# Minibinder mutations against SoxX

The target was the regulatory protein SoxX from Paracoccaceae.

Target sequence: MADPAGGLRLLMIEQSGCSYCVAFNRDIAPIYEKTELGAAAPLFHADLREDMPDGVSLASKPFVTPTFILIGPDGQELSRLTGFPGEDFFWPFVEDMITQAQESLDQSALN

Starting binder, 63 residues: PPRVHRVTLEDGGETYDVEYDDDILEMMAPMMNIDPNDVERIEEIFRENPADALQMIRLFQAR

In silico complex, binder last:
């Protein structure tokens, strides 16, 4: 099993000309990287029109930017947030994604 | 006043009738890189991606 404290990553799908992506990277990404959520699932980026990073397997091709995809230790998609619904909804949604994934990984390690 | 649109989506064997207005379209369309007036194309994409579309529409309506 992967390290219980590591192995999760949050993939942000973005593209040139995406004003929501620019705003997120300016206002939220630096804060996210300093939080416990960011430590648990470090943020990384891919372009919608390019190949996904090596070892990443998505459930489906994203059709909006930004799209945030929680990637497990084996590089597979665990869950996603399609689009940016605003800061007030982003934080609790992503926290729930990460918490559920951590609980699932902890349960798998016990079995 | 904003026009209201309706799309029927199928996800996991369940059928959902979803209403949204032009204000929601104006927020969603730029993220899709589609003209907000091209509702037919937008809804076609929603039908191709029903789970993601349902999530997105519902979150934007809750704002």
């Amino acid at each position: 099993m992967a390290d219980p404290a590591g192995g999760l990553r949050l993939l942000m799908i973005e593209q040139s000309g995406c004003s929501y992506c620019v705003a997120f990277n300016r206002d939220i990404a630096p804060i996210y990287e300093k939080t416990e959520l960011g430590a648990a699932a470090p943020l990384f980026h891919a372009d919608l029109r390019e190949d996904m990073p090596d070892g990443v397997s998505l459930a489906s091709k994203p059709f909006v930017t930004p799209t945030f995809i929680l990637i497990g230790p084996d590089g597979q998609e665990l869950s996603r947030l399609t689009g940016f619904p605003g800061e007030d909804f982003f934080w609790p949604f992503v926290e729930d994604m990460i918490t559920q994934a951590q609980e699932s990984l902890d349960q798998s390690a016990l079995n | 006043p904003p026009r209201v649109h309706r799309v029927t989506l199928e996800d996991g064997g369940e059928t959902y009738d979803v209403e949204y207005d032009d204000d929601i379209l104006e927020m969603m369309a730029p993220m899709m890189n589609i003209d907000p007036n091209d509702v037919e194309r937008i809804e076609e994409i929603f039908r191709e991606n029903p789970a993601d579309a349902l999530q997105m529409i519902r979150l934007f309506q809750a704002r």

All structures and binding effects here are a model's predictions, not measurements.

## Step 1: M31F/N33S/F60K

Binder Met31, in helix 1, lay against target Tyr20, Val64, Thr65, Pro66 and Gly83, with a backbone hydrogen bond to Thr65. Binder Asn33, in a loop, grazed target Gln15, and binder Phe60, in helix 3, met target Phe84 and Pro85.

Predicted binding deteriorated sharply. The model could not place the variant reliably. A rigid ring at 31 or a charge at 60 may have suited these nonpolar surfaces poorly.

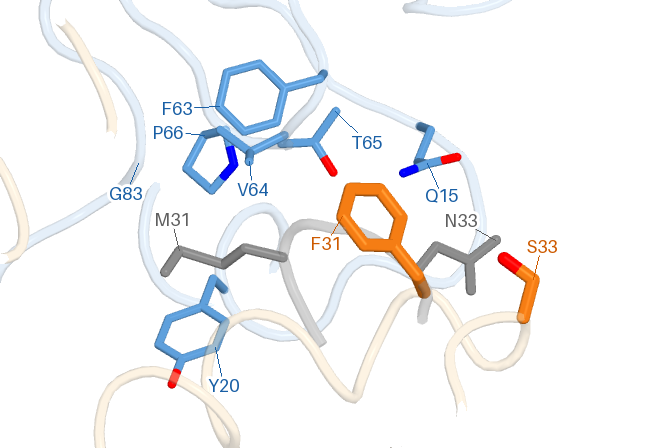
M31F and N33S overlaid on the earlier pose near target Gln15, Tyr20 and Val64, with old side chains gray, new ones orange and target residues blue. These views use one predicted model apiece and draw its polar contacts as dashes; the text counts only contacts that most of the models share.

## Step 2: M32I/Q55L

Binder Met32 touched target Phe63. Binder Gln55, in helix 3, hydrogen-bonded to the backbone of target Arg80 and Thr82 and touched Leu81 and Phe93.

Against the best design so far, predicted affinity was far lower. No dependable pose emerged. Leucine's side chain cannot hydrogen-bond to the target strand, a plausible cause.

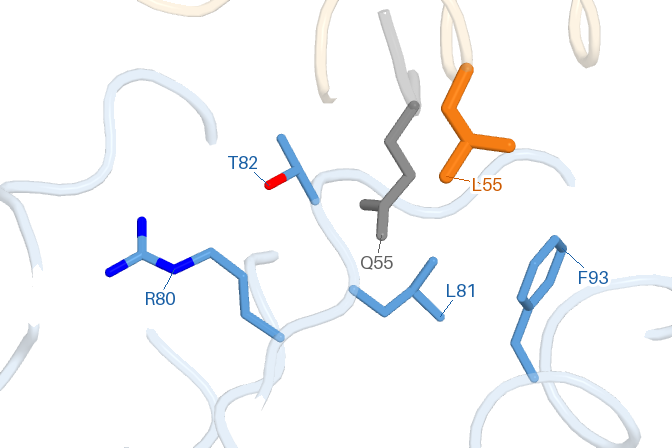
Q55L beside target Arg80, Leu81, Thr82 and Phe93.

## Step 3: M31H/L59Y

Binder Met31 sat by target Tyr20 and Val64, and binder Leu59, in helix 3, rested on target Pro85 and Phe93.

The pair greatly lowered predicted affinity. His31 gained a hydrogen bond to the target's Phe84 backbone but lost Pro66, and Tyr59 added target Leu81. Binder Phe60 left target Phe84. The added contacts may not have compensated for rigid, polar rings in nonpolar sites.

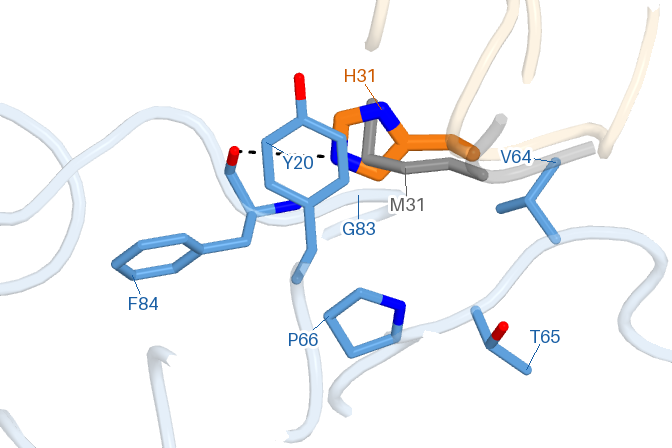
M31H among target Tyr20, Val64, Thr65 and Phe84.

## Step 4: D52T/Q55Y

Binder Asp52, in helix 3, formed a salt bridge with target Arg80 and touched Phe63 and Thr82. Binder Gln55 bonded to the same target strand.

In short, much worse binding was predicted. The binder's position became uncertain. Threonine lacks the charge, and tyrosine was probably too bulky to reproduce glutamine's bonds.

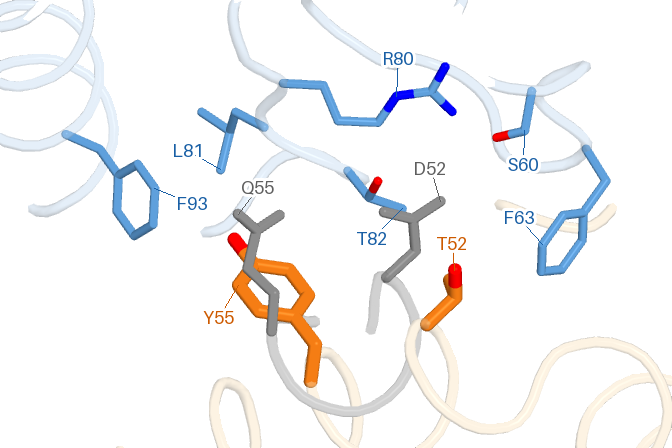
D52T and Q55Y near target Arg80, Thr82 and Phe93.

## Step 5: D52E/L59R

Binder Asp52 paired with target Arg80, while binder Leu59 covered target Pro85 and Phe93.

Modelled binding deteriorated badly. Glu52 kept the salt bridge and bonded to target Thr82, and Arg59 added target Leu81. However, binder Gln55 lost its hydrogen bonds to the strand, and binder Met32 left target Phe63. The longer side chains may have displaced helix 3.

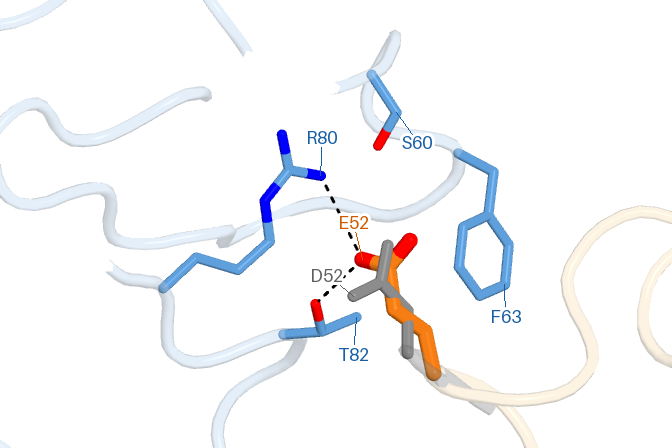
D52E beside target Phe63, Arg80 and Thr82.

## Step 6: I45V/D52S

Binder Ile45, in helix 2, touched target Phe63, as did binder Asp52, the partner of target Arg80.

Predicted affinity was similar to that of the best design so far, and the mutations were not kept. Val45 and Ser52 still reached target Phe63, and Ser52 hydrogen-bonded to Thr82. The salt bridge thus seemed dispensable, perhaps offset by the new bond.

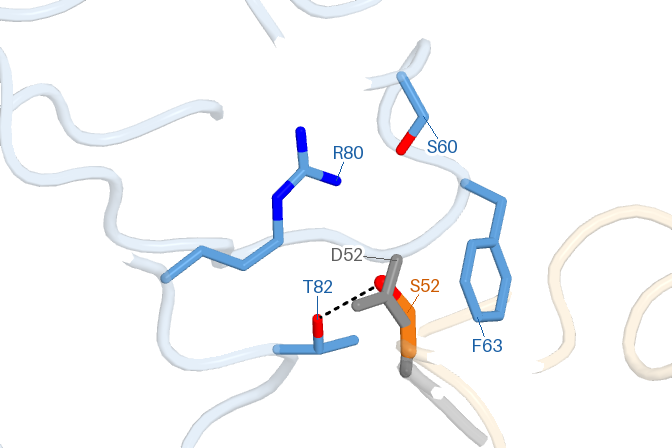
D52S beside target Phe63, Arg80 and Thr82.

## Step 7: N49E/F60D

Binder Asn49, in the loop before helix 3, touched target Phe63. Binder Phe60 met target Phe84 and Pro85.

These mutations lowered expected affinity steeply. The model found no convincing arrangement. Both put carboxylates by nonpolar rings, where shedding water is probably costly.

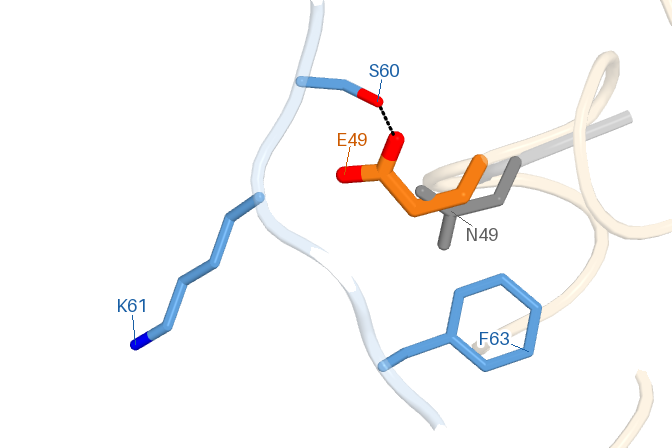
N49E near target Ser60, Lys61 and Phe63.

## Step 8: M31L/N49H

Binder Met31 stretched from target Tyr20 to Gly83, and binder Asn49 bordered target Phe63.

Binding was predicted to be much worse. His49 kept target Phe63, and Leu31 kept its backbone bond but lost Pro66 and Gly83. Binder Gln55 and Phe60 also lost target Phe93 and Phe84, respectively. Branched leucine may have lacked methionine's reach.

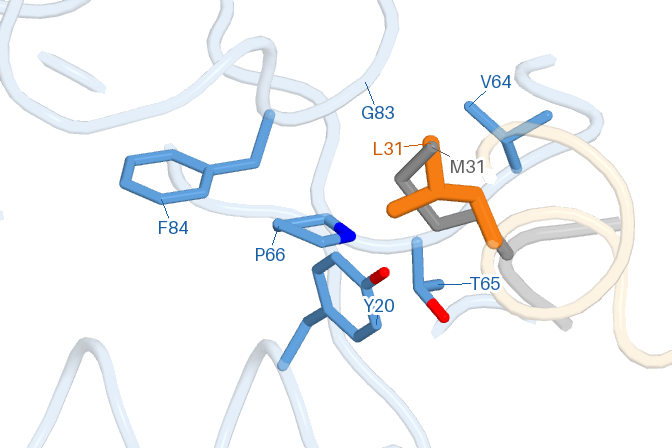
M31L among target Tyr20, Val64, Pro66 and Gly83.

## Step 9: M32H/L59A

Binder Met32 lay on target Phe63, and binder Leu59 on target Pro85 and Phe93.

Computed binding deteriorated greatly. His32 bonded to the target's Phe63 backbone, but Ala59 touched only target Phe89. Binder Met31 lost target Tyr20, Gly83 and its bond to Thr65. Alanine probably left a gap, and the binder appeared to shift.

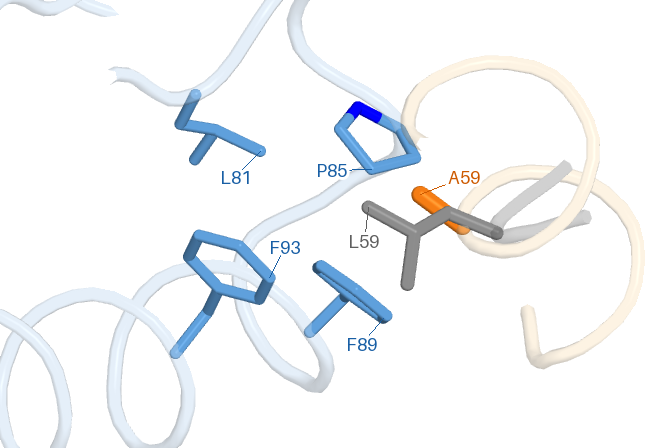
L59A near target Pro85, Phe89 and Phe93.

## Step 10: M31I/M32L/Q55R

Binder Met31 and Met32 covered the target's Phe63 to Pro66 loop, while binder Gln55 bonded to the target's Arg80 and Thr82 backbone.

Predicted affinity was far below that of the best design so far. No pose could be trusted. Branching may have spoiled the fit, or Arg55 may have been repelled by target Arg80.

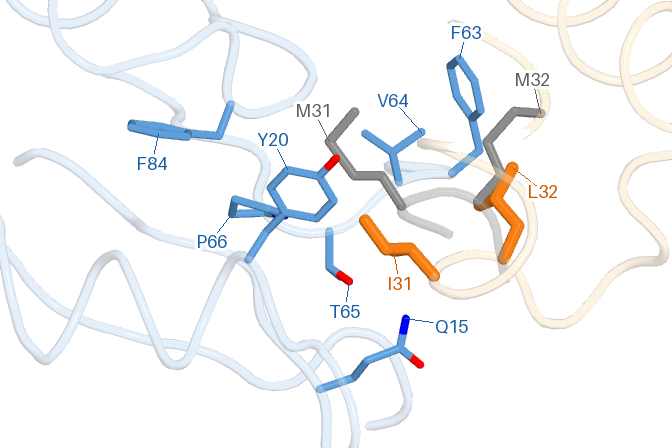
M31I and M32L overlaid on the earlier pose near target Tyr20, Phe63 and Val64.

## Step 11: F60H/R63K

Binder Phe60 touched target Phe84 and Pro85. The binder's terminal Arg63 hydrogen-bonded to the target's Pro85 backbone and lay against Pro85 and Phe89.

The pair reduced modelled affinity substantially. His60 made no lasting contact, and Lys63 kept only target Phe89. Losing both the nonpolar ring and the flat guanidinium probably loosened the hold around target Pro85.

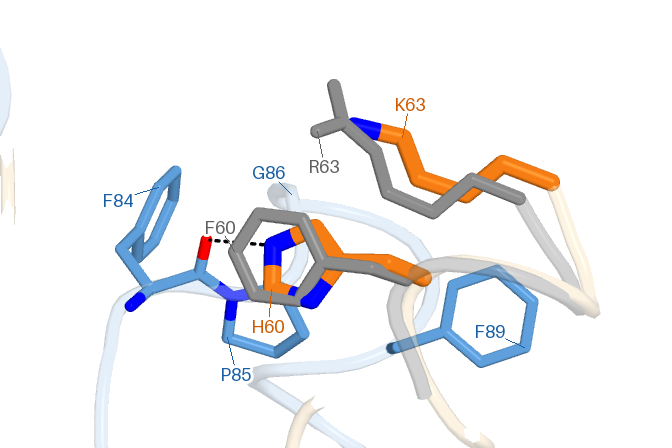
F60H and R63K near target Phe84, Pro85 and Phe89.

## Step 12: M31Y/M32K/I45V

Binder Met31 nestled by target Tyr20 and Val64, while binder Met32 and Ile45 flanked target Phe63.

The forecast was much worse binding. Tyr31 moved to target Leu48 and Phe63, Lys32 had no stable partner, and binder Arg63 lost its bond to target Pro85. Val45 kept target Phe63 and had been tolerated in step 6, making the methionine replacements the likelier cause.

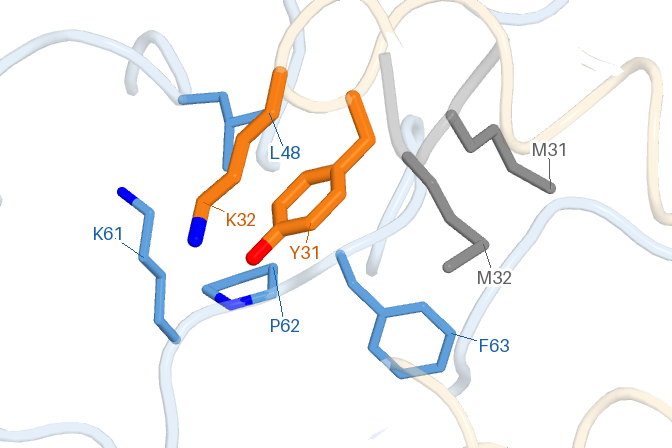
M31Y and M32K near target Leu48 and Phe63, with the old binder overlaid on the new pose.

## Step 13: N49D/L59R/A62E

Binder Asn49 touched target Phe63. Binder Leu59 and Ala62, in helix 3, faced target Pro85, Phe93 and Phe89.

Predicted binding deteriorated severely. The docking was unreliable, perhaps because each mutation brought a charge to an aromatic surface.

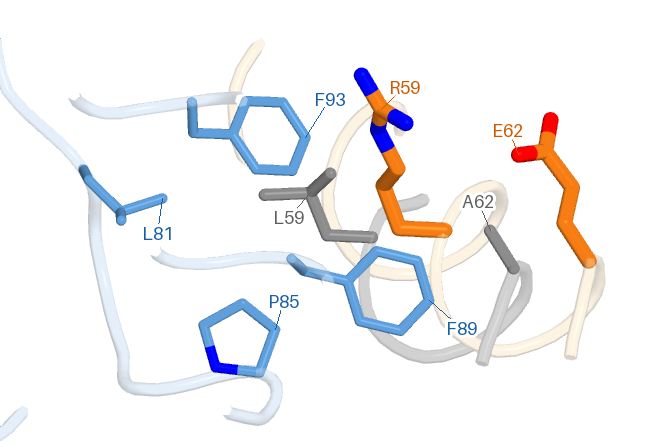
L59R and A62E near target Pro85, Phe89 and Phe93.

## Step 14: P30E/N33H

Binder Pro30, in helix 1, only brushed target Tyr20, and binder Asn33 only brushed target Gln15.

Predicted affinity was higher than for the best design so far, and both mutations were carried forward. Glu30 hydrogen-bonded to target Ser19 and leaned on Tyr20. His33 bonded to target Gln15 and touched Cys18. Binder Phe46 also reached target Phe63. Longer polar side chains probably engaged an underused edge, though neither mutation was tested alone.

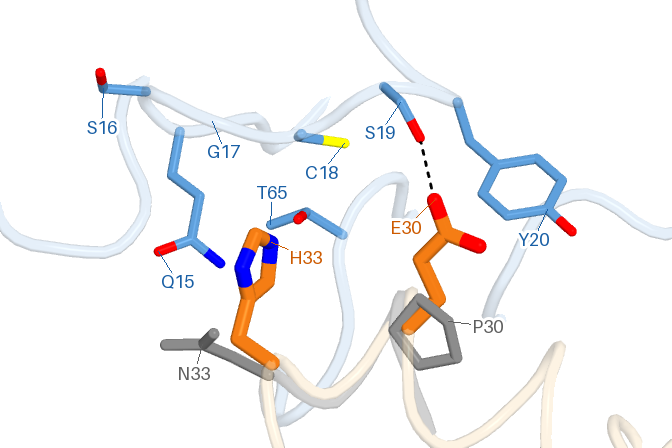
P30E and N33H beside target Gln15, Cys18, Ser19 and Tyr20.

## Step 15: V4R/H33Q/F46L

Binder Val4, in the first strand, had no lasting target contact. Binder His33 engaged target Gln15 and Cys18, and binder Phe46, in helix 2, touched target Phe63.

With the step 14 design as the baseline, these mutations raised predicted affinity, and all were kept. Gln33 lay along target Gln15 and hydrogen-bonded to the Ser16 and Gly17 backbone. Neither Arg4 nor Leu46 held a steady contact, and binder Phe60 left target Phe84. Glutamine's flexible amide offered a plausible explanation, but indirect effects from the others remained possible.

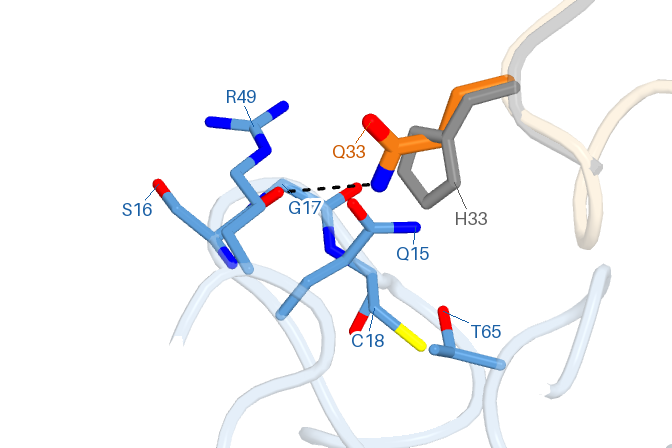
H33Q beside target Gln15, Ser16 and Gly17.

## Step 16: Q33N/A62G

Binder Gln33 bonded to the target's Ser16 and Gly17 backbone, and binder Ala62 touched target Phe89.

Worse binding was predicted. Asn33 merely skimmed target Gln15, and Gly62 scarcely met target Phe89, although binder Met31 and Phe60 picked up target Phe84. Asparagine was probably too short, while glycine removed a methyl group and may have frayed the helix.

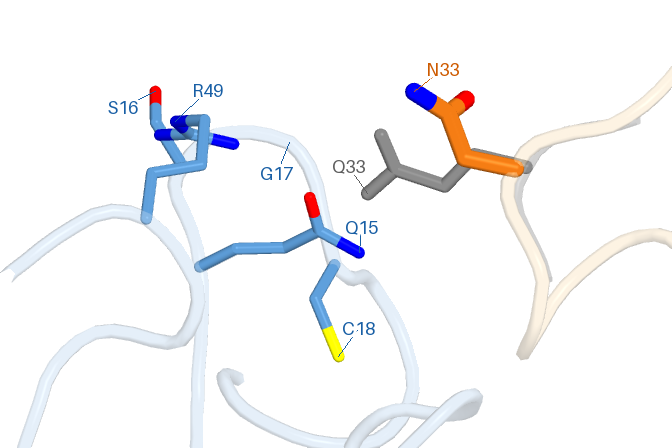
Q33N near target Gln15, Ser16 and Gly17.

## Step 17: M31H/M32W/Q33I

Binder Met31 sat by target Tyr20 and Thr65, binder Met32 touched target Phe63 and Val64, and binder Gln33 bonded to the target's Ser16 and Gly17 backbone.

Expected binding deteriorated sharply. The model settled on no credible pose. The rings may have crowded the methionine sites, and isoleucine could not replace the amide's bonds.

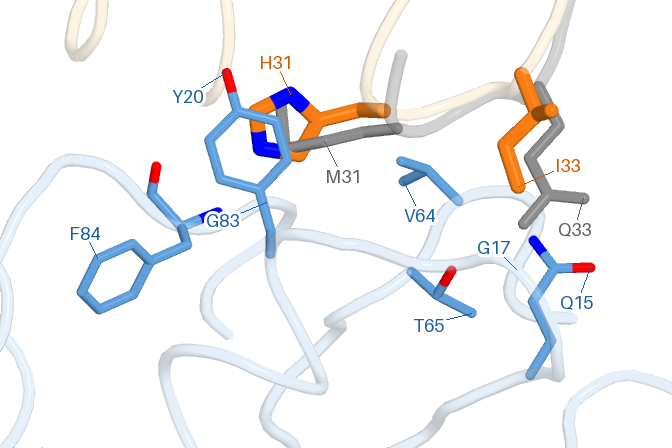
M31H and Q33I near target Gln15, Gly17, Tyr20 and Val64.

## The final design

The best design came from step 15 and carried V4R/P30E/N33Q/F46L. It had a confidently modelled interface and was predicted to bind far better than the start.

Final sequence: PPRRHRVTLEDGGETYDVEYDDDILEMMAEMMQIDPNDVERIEEILRENPADALQMIRLFQAR

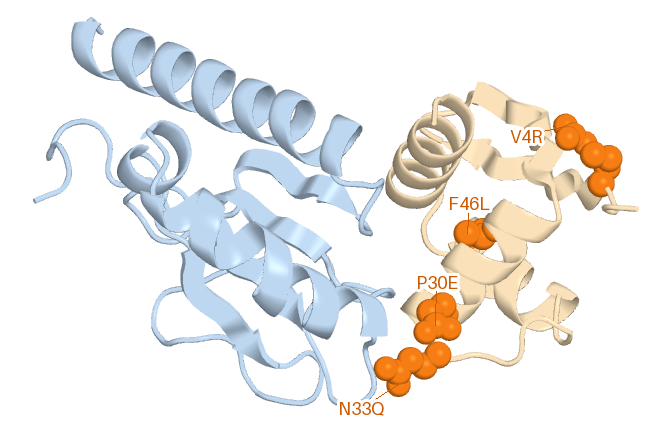
The final complex, with the target pale blue, the binder pale orange and side chains that differ from the start as orange spheres.

## What SoxX wants from a binder

The predictions favored flexible, nonpolar methionines at binder positions 31, 32 and 56, around target Phe63 and Val64, with Met31 also reaching Tyr20 and bonding to the Thr65 backbone. They favored binder Gln55 against the target's Arg80 to Thr82 strand, and binder Leu59, Phe60, Ala62 and Arg63 over target Pro85, Phe89 and Phe93. Binder positions 45 and 52 tolerated smaller residues together, valine and serine.

Predicted gains came with polar side chains long enough to reach the target's Gln15 to Tyr20 edge, namely binder Glu30 and Gln33. The predictions argued against rings or branching at binder 31 and 32, replacing Gln55, shortening 33 or 59, and adding charges against the target's aromatic patches. Because mutations always came in groups, these preferences remain inferences.